Designing a helical minibinder against D-dopachrome decarboxylase

One histidine stands out on the surface considered here. It is the only one in the site, and it lies on a target helix that also offers three glutamates to a partner. The target is D-dopachrome decarboxylase from the sea cucumber Stichopus japonicus, a relative of the cytokine MIF. The binder is a minibinder of 93 residues. Structures and outcomes alike were computed, the outcomes from how the modelled interfaces scored, and nothing was measured at the bench.

Target sequence: MPLIFITTNLSKDKVPDNFISEFAEEVAHIMKKPIQVVTVAIRTDVQMFRFGSTDPAAVVMVRDLQPFDNPERNKKTSSGIINFVVEGLKLSPNRINTVMLPEDANCIGLGDGSLLSEKQH

Starting design: SDAEDFYDMLARVAFLKSKKNPGAKSGVPTVEWNGKQITQRYEIVSVEKSPDGSEQRIRYRATIEDDGVTREVEFEVFLVNGKLVSTTLLRAD

A model of the two together, with the target as the first chain:
Amino acid sequence: MPLIFITTNLSKDKVPDNFISEFAEEVAHIMKKPIQVVTVAIRTDVQMFRFGSTDPAAVVMVRDLQPFDNPERNKKTSSGIINFVVEGLKLSPNRINTVMLPEDANCIGLGDGSLLSEKQH
Amino acid sequence: SDAEDFYDMLARVAFLKSKKNPGAKSGVPTVEWNGKQITQRYEIVSVEKSPDGSEQRIRYRATIEDDGVTREVEFEVFLVNGKLVSTTLLRAD
């Protein structure tokens, strides 16, 4: 269940209207998941300081039910996300980071009050 | 494979760039791959649409410069109702 969050100091008017739906489709491709299990969000107008500057930047938090323990696969996942954000938000790749962290199905609550771990078995 | 993933990435970036610049027949996106930035120079060779307009194929020809080595590739993206469905490598030299 991919959960991907972009945090950026760009203003909201720099984000194309179709960016978020297109990003969801790209994430589904990159992570080899059905679009139905992908959640993406973007937070704009955040004060950011990164690598000595307040210039345009983004951090992309990538959560999924995988361990992220294969560096070569992680590089491909990161590259796919960075390339999309560069073209979609017109950011420099040098100003974008990804952070990949595993999810725990016991820590994901569903709308019916169950945990995701209760649906996987 | 790594090679299939690389060419898929090139095709997707070319499509993303061309979509953001409608009317342009060429572009020079920088592609992040395996810790380095690779320059791709592409041109749109053809755009084919199905009779009902629901399907579209865009064929690209691109030159890739990586560590002073120049290669030419040709790839196609397949769209259904404006959404990218697949990419196909047609030629790489």

The histidine is His29, and the glutamates beside it are Glu22, Glu25 and Glu26. A second target helix region supplies Lys75, Lys76, Ser79, Gly80, Asn83, Phe84 and Glu87. The site therefore mixes negative charge, positive charge and some greasy surface. In the starting model, the binder's first helix covered most of it: Asp2 and Asp5 paired with the target's Lys76, Asp8 hydrogen-bonded to His29, Arg12 paired with Glu26 and packed against His29, and Leu16 lay on Phe84 and Glu87. The binder's strands added contacts at the edge. Each variant below was compared with the template, meaning the best design up to that point.

The first variant, K17F, changed a lysine on the binder's first helix, and predicted affinity stayed about level. In the template, Lys17 packed against the target's Glu87 and formed a salt bridge with it. Phe17 kept the packing but, having no charge, lost the salt bridge. Small gains appeared elsewhere, with binder Glu32 hydrogen-bonding to Ser79 and Gln37 touching Pro93. These may have offset the loss. The template was unchanged.

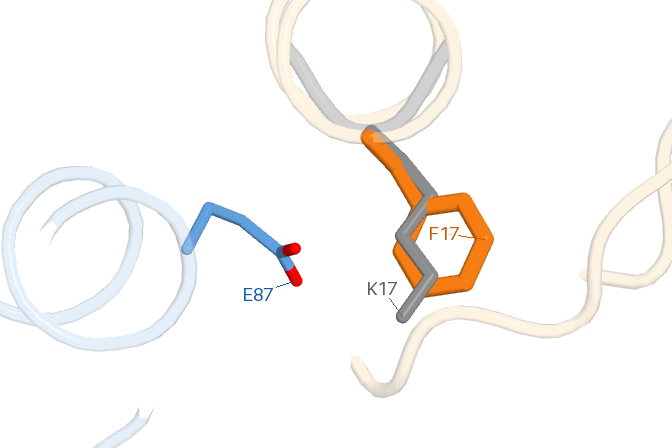
Close-up of K17F, with the old side chain in gray, the new one in orange and the target's Glu87 in blue. The close-ups each come from a single predicted structure, whose polar contacts are dashed; some don't hold up in repeat predictions, and the text doesn't count them.

K19E reversed a charge further along the same helix, and the variant was less likely to bind, by the model. Lys19 had made a salt bridge with the target's Glu22. Glu19 could not be placed with confidence, so no new contact can be described. A plausible reason is that two negative side chains repel each other where an opposite pair had attracted. The template kept Lys19.

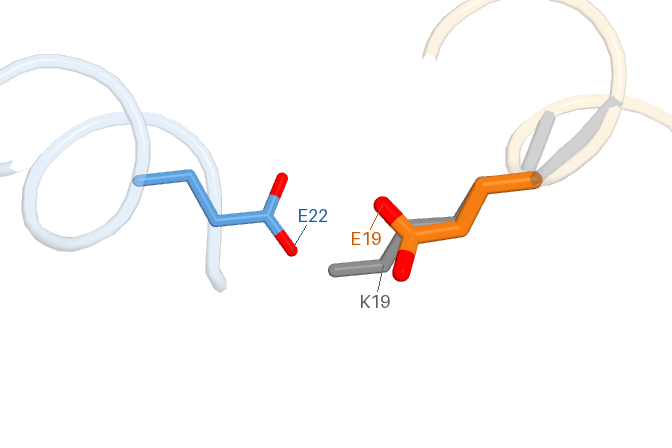
Close-up of K19E, with the target's Glu22.

D5Q, near the start of the binder's helix, was predicted to destabilize the complex. Asp5 had both packed against the target's Lys76 and formed a salt bridge with it. Glutamine is polar but uncharged, so it could not replace that salt bridge, and the model gave Gln5 no reliable position. Loss of the charge pair probably contributed. Asp5 stayed in the template.

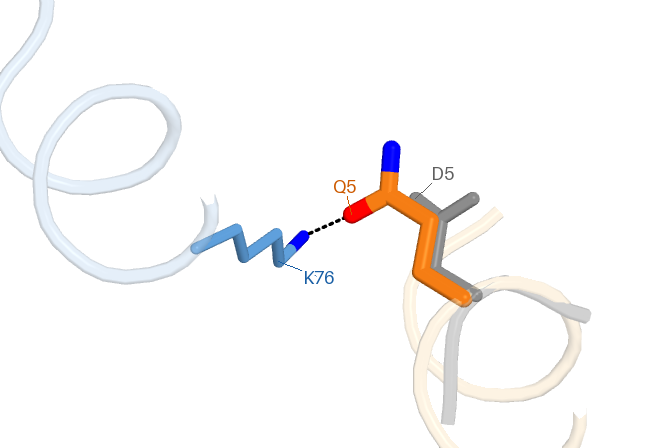
Close-up of D5Q, with the target's Lys76.

R12Y placed an aromatic ring in the middle of the binder's helix, and the change was expected to hurt. Arg12 had paired with the target's Glu26 and packed against His29. Tyr12 still hydrogen-bonded to Glu26 and now packed on Gly80, but the salt bridge and the His29 packing were gone. Glu32 gained hydrogen bonds to Ser79 and Gln37 touched Pro93, while Asp2 lost Lys76 and Asp8 lost His29. The lost charge pairs may have outweighed the gains. Arg12 was retained.

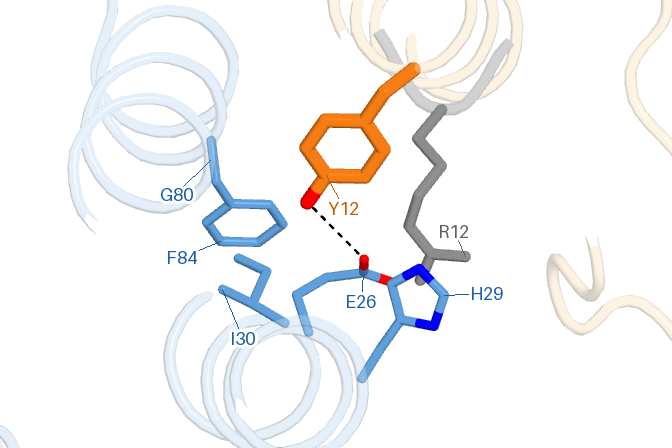
Close-up of R12Y, with the target's Glu26, His29, Ile30, Gly80 and Phe84.

R12S, at the same binder position, was predicted to destabilize the complex strongly. Serine is short and uncharged, so it could offer neither the salt bridge to the target's Glu26 nor the broad packing on His29 that Arg12 had supplied. The model found no dependable placement for Ser12. Its small size and missing charge are the likely reasons. The template still carried Arg12.

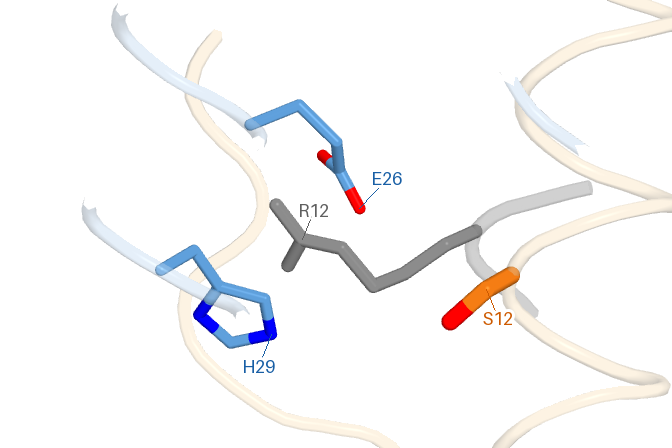
Close-up of R12S, with the target's Glu26 and His29.

With K17H, the binder's residue 17 became a histidine, and the variant was more likely to bind, by the model. His17 packed against the target's Glu87, though without the salt bridge that Lys17 had formed. Glu32 gained a hydrogen bond to Ser79, and Gln37 touched Pro93. K17F had shown these same contacts without an improvement, so the contacts do not explain the difference. Histidine's greater polarity beside a glutamate is one possibility. K17H was carried forward into the template.

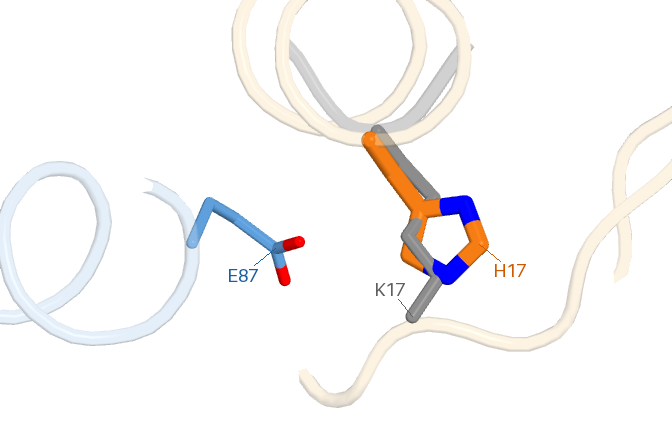
Close-up of K17H, with the target's Glu87.

D2K/L16I altered both ends of the binder helix's contact surface, and predicted affinity decreased. Asp2 had paired with the target's Lys76; Lys2 instead packed on and paired with Glu72. Ile16 touched Phe84 and Glu87, just as Leu16 had. One salt bridge had thus been exchanged for another, and the contacts at residue 16 were kept, so the contacts do not account for the decline. Nor can it be assigned to either change alone. The template kept Asp2 and Leu16.

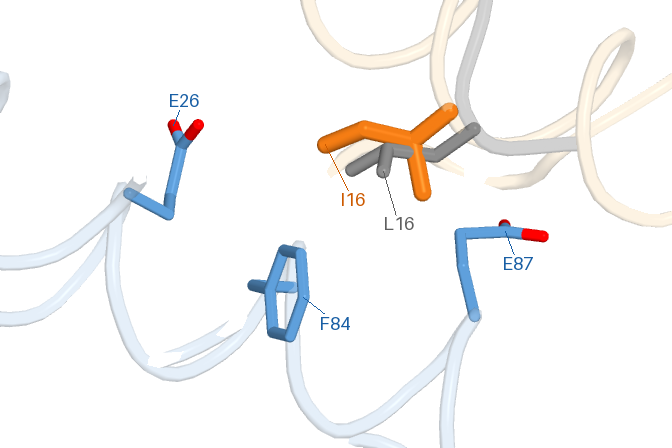
Close-up of L16I from the D2K/L16I variant, with the target's Glu26, Phe84 and Glu87.

R12K kept a positive charge at the binder's position 12, yet it was expected to hurt badly. Arg12 had held the target's Glu26 by a salt bridge and packed on His29. Lys12 had no confidently modelled position, so neither contact could be counted on. Positive charge alone was apparently not enough here; arginine's larger, flatter charged group may matter. The template was left as it stood.

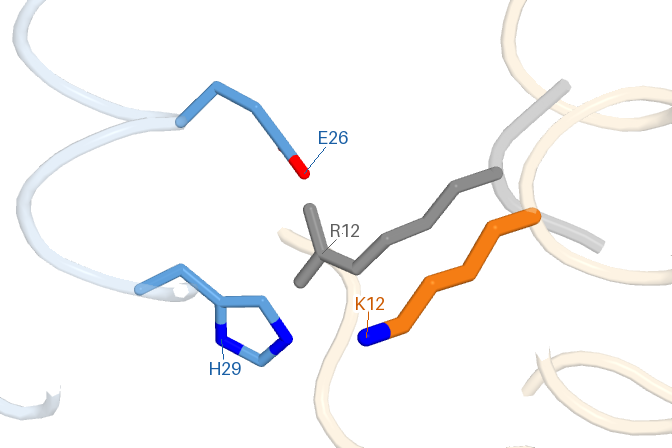
Close-up of R12K, with the target's Glu26 and His29.

R12N was also much less likely to bind, by the model. Asparagine is polar, but it is shorter than arginine and has no charge to pair with the target's Glu26. Asn12 was not placed reliably, and the packing on His29 could not be recovered from the model either. Reduced reach and lost charge together offer a reasonable explanation. Arg12 remained.

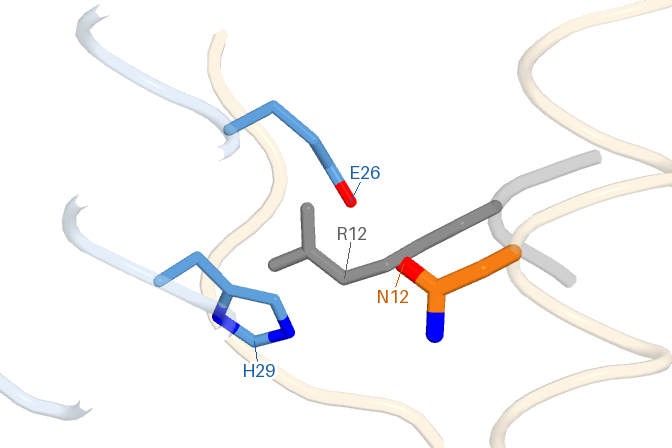
Close-up of R12N, with the target's Glu26 and His29.

R12Q tested a longer neutral side chain at the same place, and predicted affinity decreased sharply. Gln12 can hydrogen-bond in principle, but it cannot form a salt bridge with the target's Glu26, and the model showed no trustworthy contact with Glu26 or His29. The missing charge is again a likely factor. The change was not adopted.

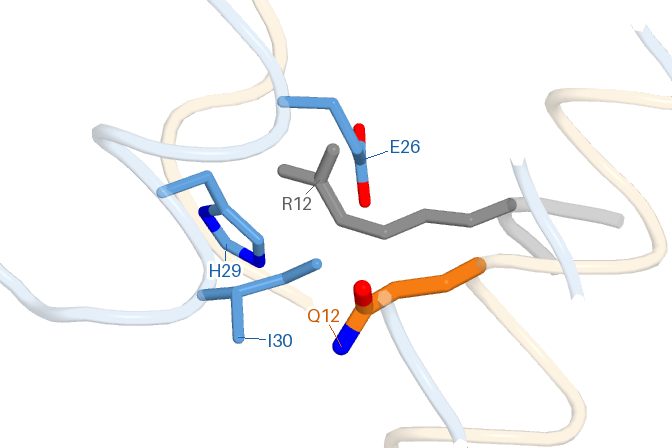
Close-up of R12Q, with the target's Glu26, His29 and Ile30.

L16Y/E32S combined a change on the binder's helix with one on its first strand, and together they were predicted to stabilize the complex. Leu16 had packed on the target's Phe84 and Glu87. Tyr16 kept both and added packing and a hydrogen bond to Glu26, as its ring and polar hydroxyl would allow. Glu32 had hydrogen-bonded to Ser79 and packed on Ile82; Ser32 lost those contacts but kept its backbone hydrogen bond to Asn83. Binder Asn34 gained a hydrogen bond to Lys75. The new contacts at Tyr16 may have helped, but the pair was not separated, so neither change earns the credit. Both entered the template.

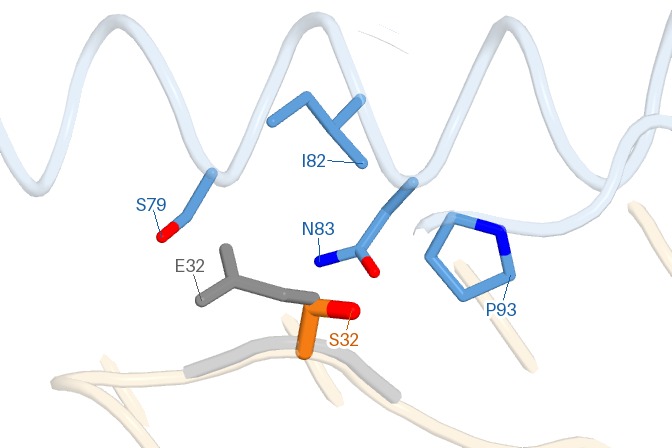
Close-up of E32S from the L16Y/E32S variant, with the target's Ser79, Ile82, Asn83 and Pro93.

V13Y/Y16I changed two neighbouring contact positions on the binder's helix, and the pair was expected to hurt severely. Val13 had packed on the target's Asn83 and Glu87, while Tyr16 had reached Glu26, Phe84 and Glu87. Neither Tyr13 nor Ile16 could be placed with confidence. The larger ring at 13 may have fitted poorly, and isoleucine cannot make tyrosine's hydrogen bond, but the effects cannot be divided. The template retained Val13 and Tyr16.

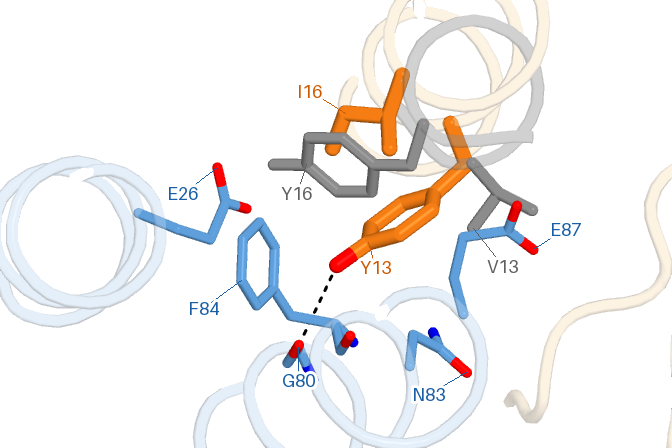
Close-up of V13Y/Y16I, with the target's Glu26, Gly80, Asn83, Phe84 and Glu87.

R12N/V31H paired a helix change with one on the binder's first strand, and the variant was far less likely to bind, by the model. In this template, Arg12 paired with the target's Glu26 and both packed on and hydrogen-bonded to His29, whereas Val31 made only slight contact with Asn83. Neither new side chain had a reliable position. Loss of arginine's charge fits the result, though V31H may have contributed. Neither change was kept.

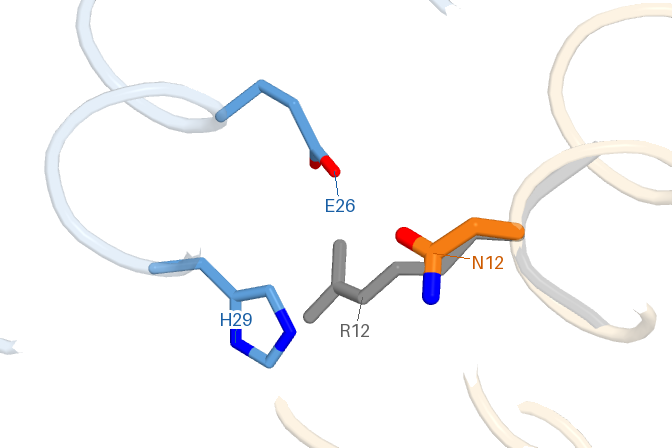
Close-up of R12N from the R12N/V31H variant, laid onto the earlier design's pose, with the target's Glu26 and His29.

S32R put a long, charged side chain on the binder's first strand, and predicted affinity was essentially unchanged. Ser32 had met the target's Asn83 through its backbone. Arg32 kept that bond, added a side-chain hydrogen bond to Asn83 and packed on Pro93. Meanwhile, Met9 lost its packing on Ser79, and Gln37 its hydrogen bond to Asn94. Gains and losses may have roughly cancelled. Ser32 stayed.

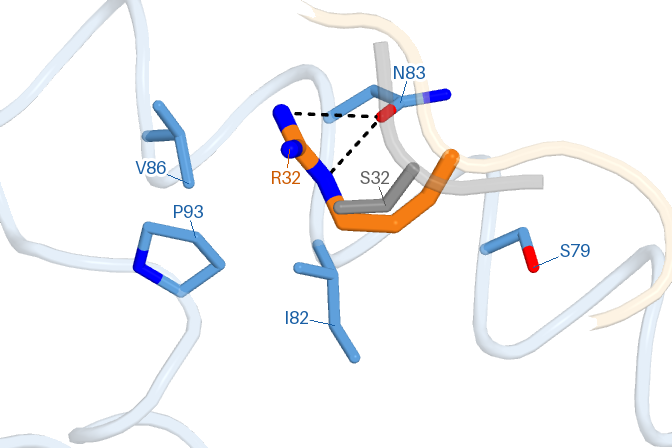
Close-up of S32R, with the target's Ser79, Ile82, Asn83, Val86 and Pro93.

M9S shortened a greasy side chain on the binder's helix, and again the model saw little difference. Met9 had packed on the target's Ser79, Gly80 and Asn83, while Ser9 made no lasting contact. Those contacts therefore seem to have contributed little to the predicted binding, although they covered three residues. The template kept Met9.

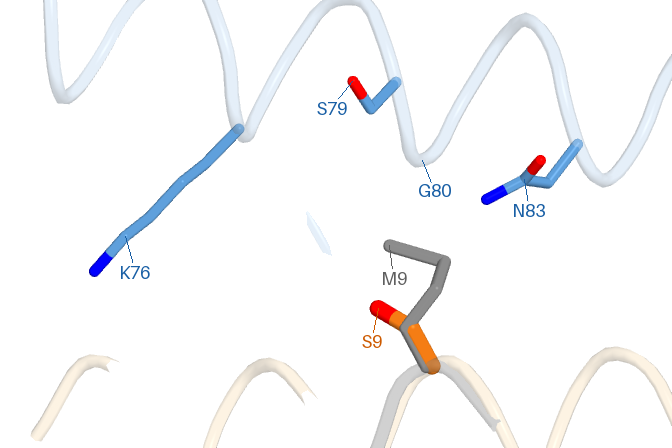
Close-up of M9S, with the target's Lys76, Ser79, Gly80 and Asn83.

P29K, in a binder loop, was predicted to destabilize the complex strongly. Pro29 had made only slight contact with the target's Glu87, whereas Lys29 packed on it and formed a salt bridge. Met9 lost its packing on Ser79, Gly80 and Asn83, but M9S had lost that packing with little effect. The contacts therefore do not explain the size of the drop. Pro29 was retained.

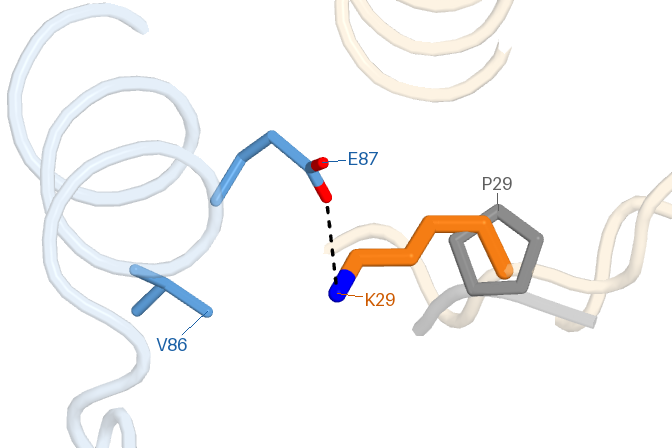
Close-up of P29K, with the target's Val86 and Glu87.

K20F replaced a lysine near the end of the binder's helix, and predicted affinity increased greatly. Lys20 had only packed against the target's Glu87. Phe20 packed on Pro16, Phe19, Glu22, Phe84, Glu87 and Gly88. Nearby, Lys19 added packing on Glu22, and Asn21 gained a hydrogen bond to Lys90. A large aromatic side chain suits a surface containing two phenylalanines and a proline, which probably explains much of the gain. K20F joined the template.

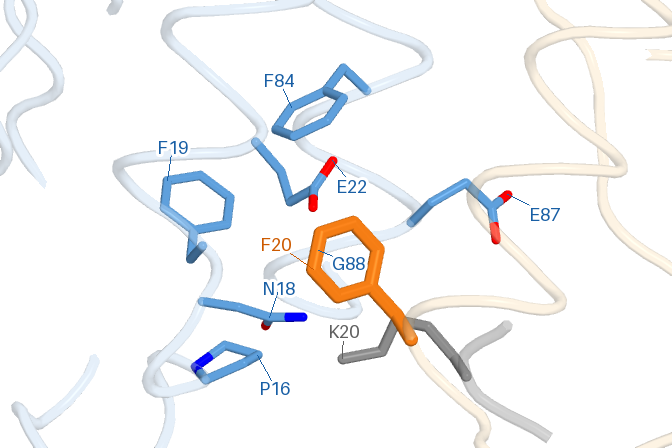
Close-up of K20F, with the target's Pro16, Asn18, Phe19, Glu22, Phe84, Glu87 and Gly88.

The best design overall was this K20F variant, which also carried L16Y, K17H and E32S. It was predicted to bind far better than the starting design, and its modelled interface was confident.

Final design: SDAEDFYDMLARVAFYHSKFNPGAKSGVPTVSWNGKQITQRYEIVSVEKSPDGSEQRIRYRATIEDDGVTREVEFEVFLVNGKLVSTTLLRAD

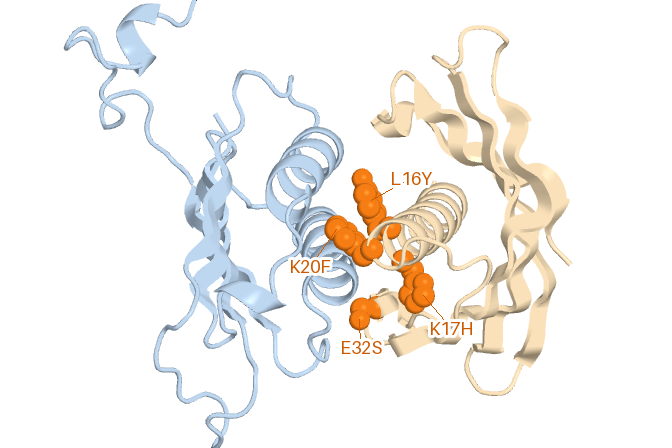
The whole final complex, with the target in pale blue, the binder in pale orange and the side chains that differ from the start as orange spheres.

What does this target want from a binder? The predictions favor a helix whose charges answer the target's own. Near its start, an acidic residue at position 5 suits Lys76, and a neutral glutamine there was expected to hurt. Asp2 and Asp8 made matching contacts with Lys76 and His29, but neither was tested alone. At position 12, the predictions clearly favor arginine, which serves both Glu26 and His29. Tyrosine was worse, and serine, lysine, asparagine and glutamine were far worse. At position 19, a positive side chain suits Glu22, and a negative one is best avoided.

Toward the helix's end, the predictions favor a large aromatic at position 20, against Phe19, Phe84 and Pro16, although phenylalanine was the only replacement tried. Histidine was favored at 17, while phenylalanine merely matched lysine. Tyrosine at 16 looks promising beside Glu26, Phe84 and Glu87, but every change there came with another, so that lesson is tentative. Positions 9 and 32 seem tolerant: serine at 9 and arginine at 32 each changed little. Proline at 29 is worth leaving alone, even though a lysine there gained a salt bridge. An added contact, then, does not by itself promise a better predicted binder.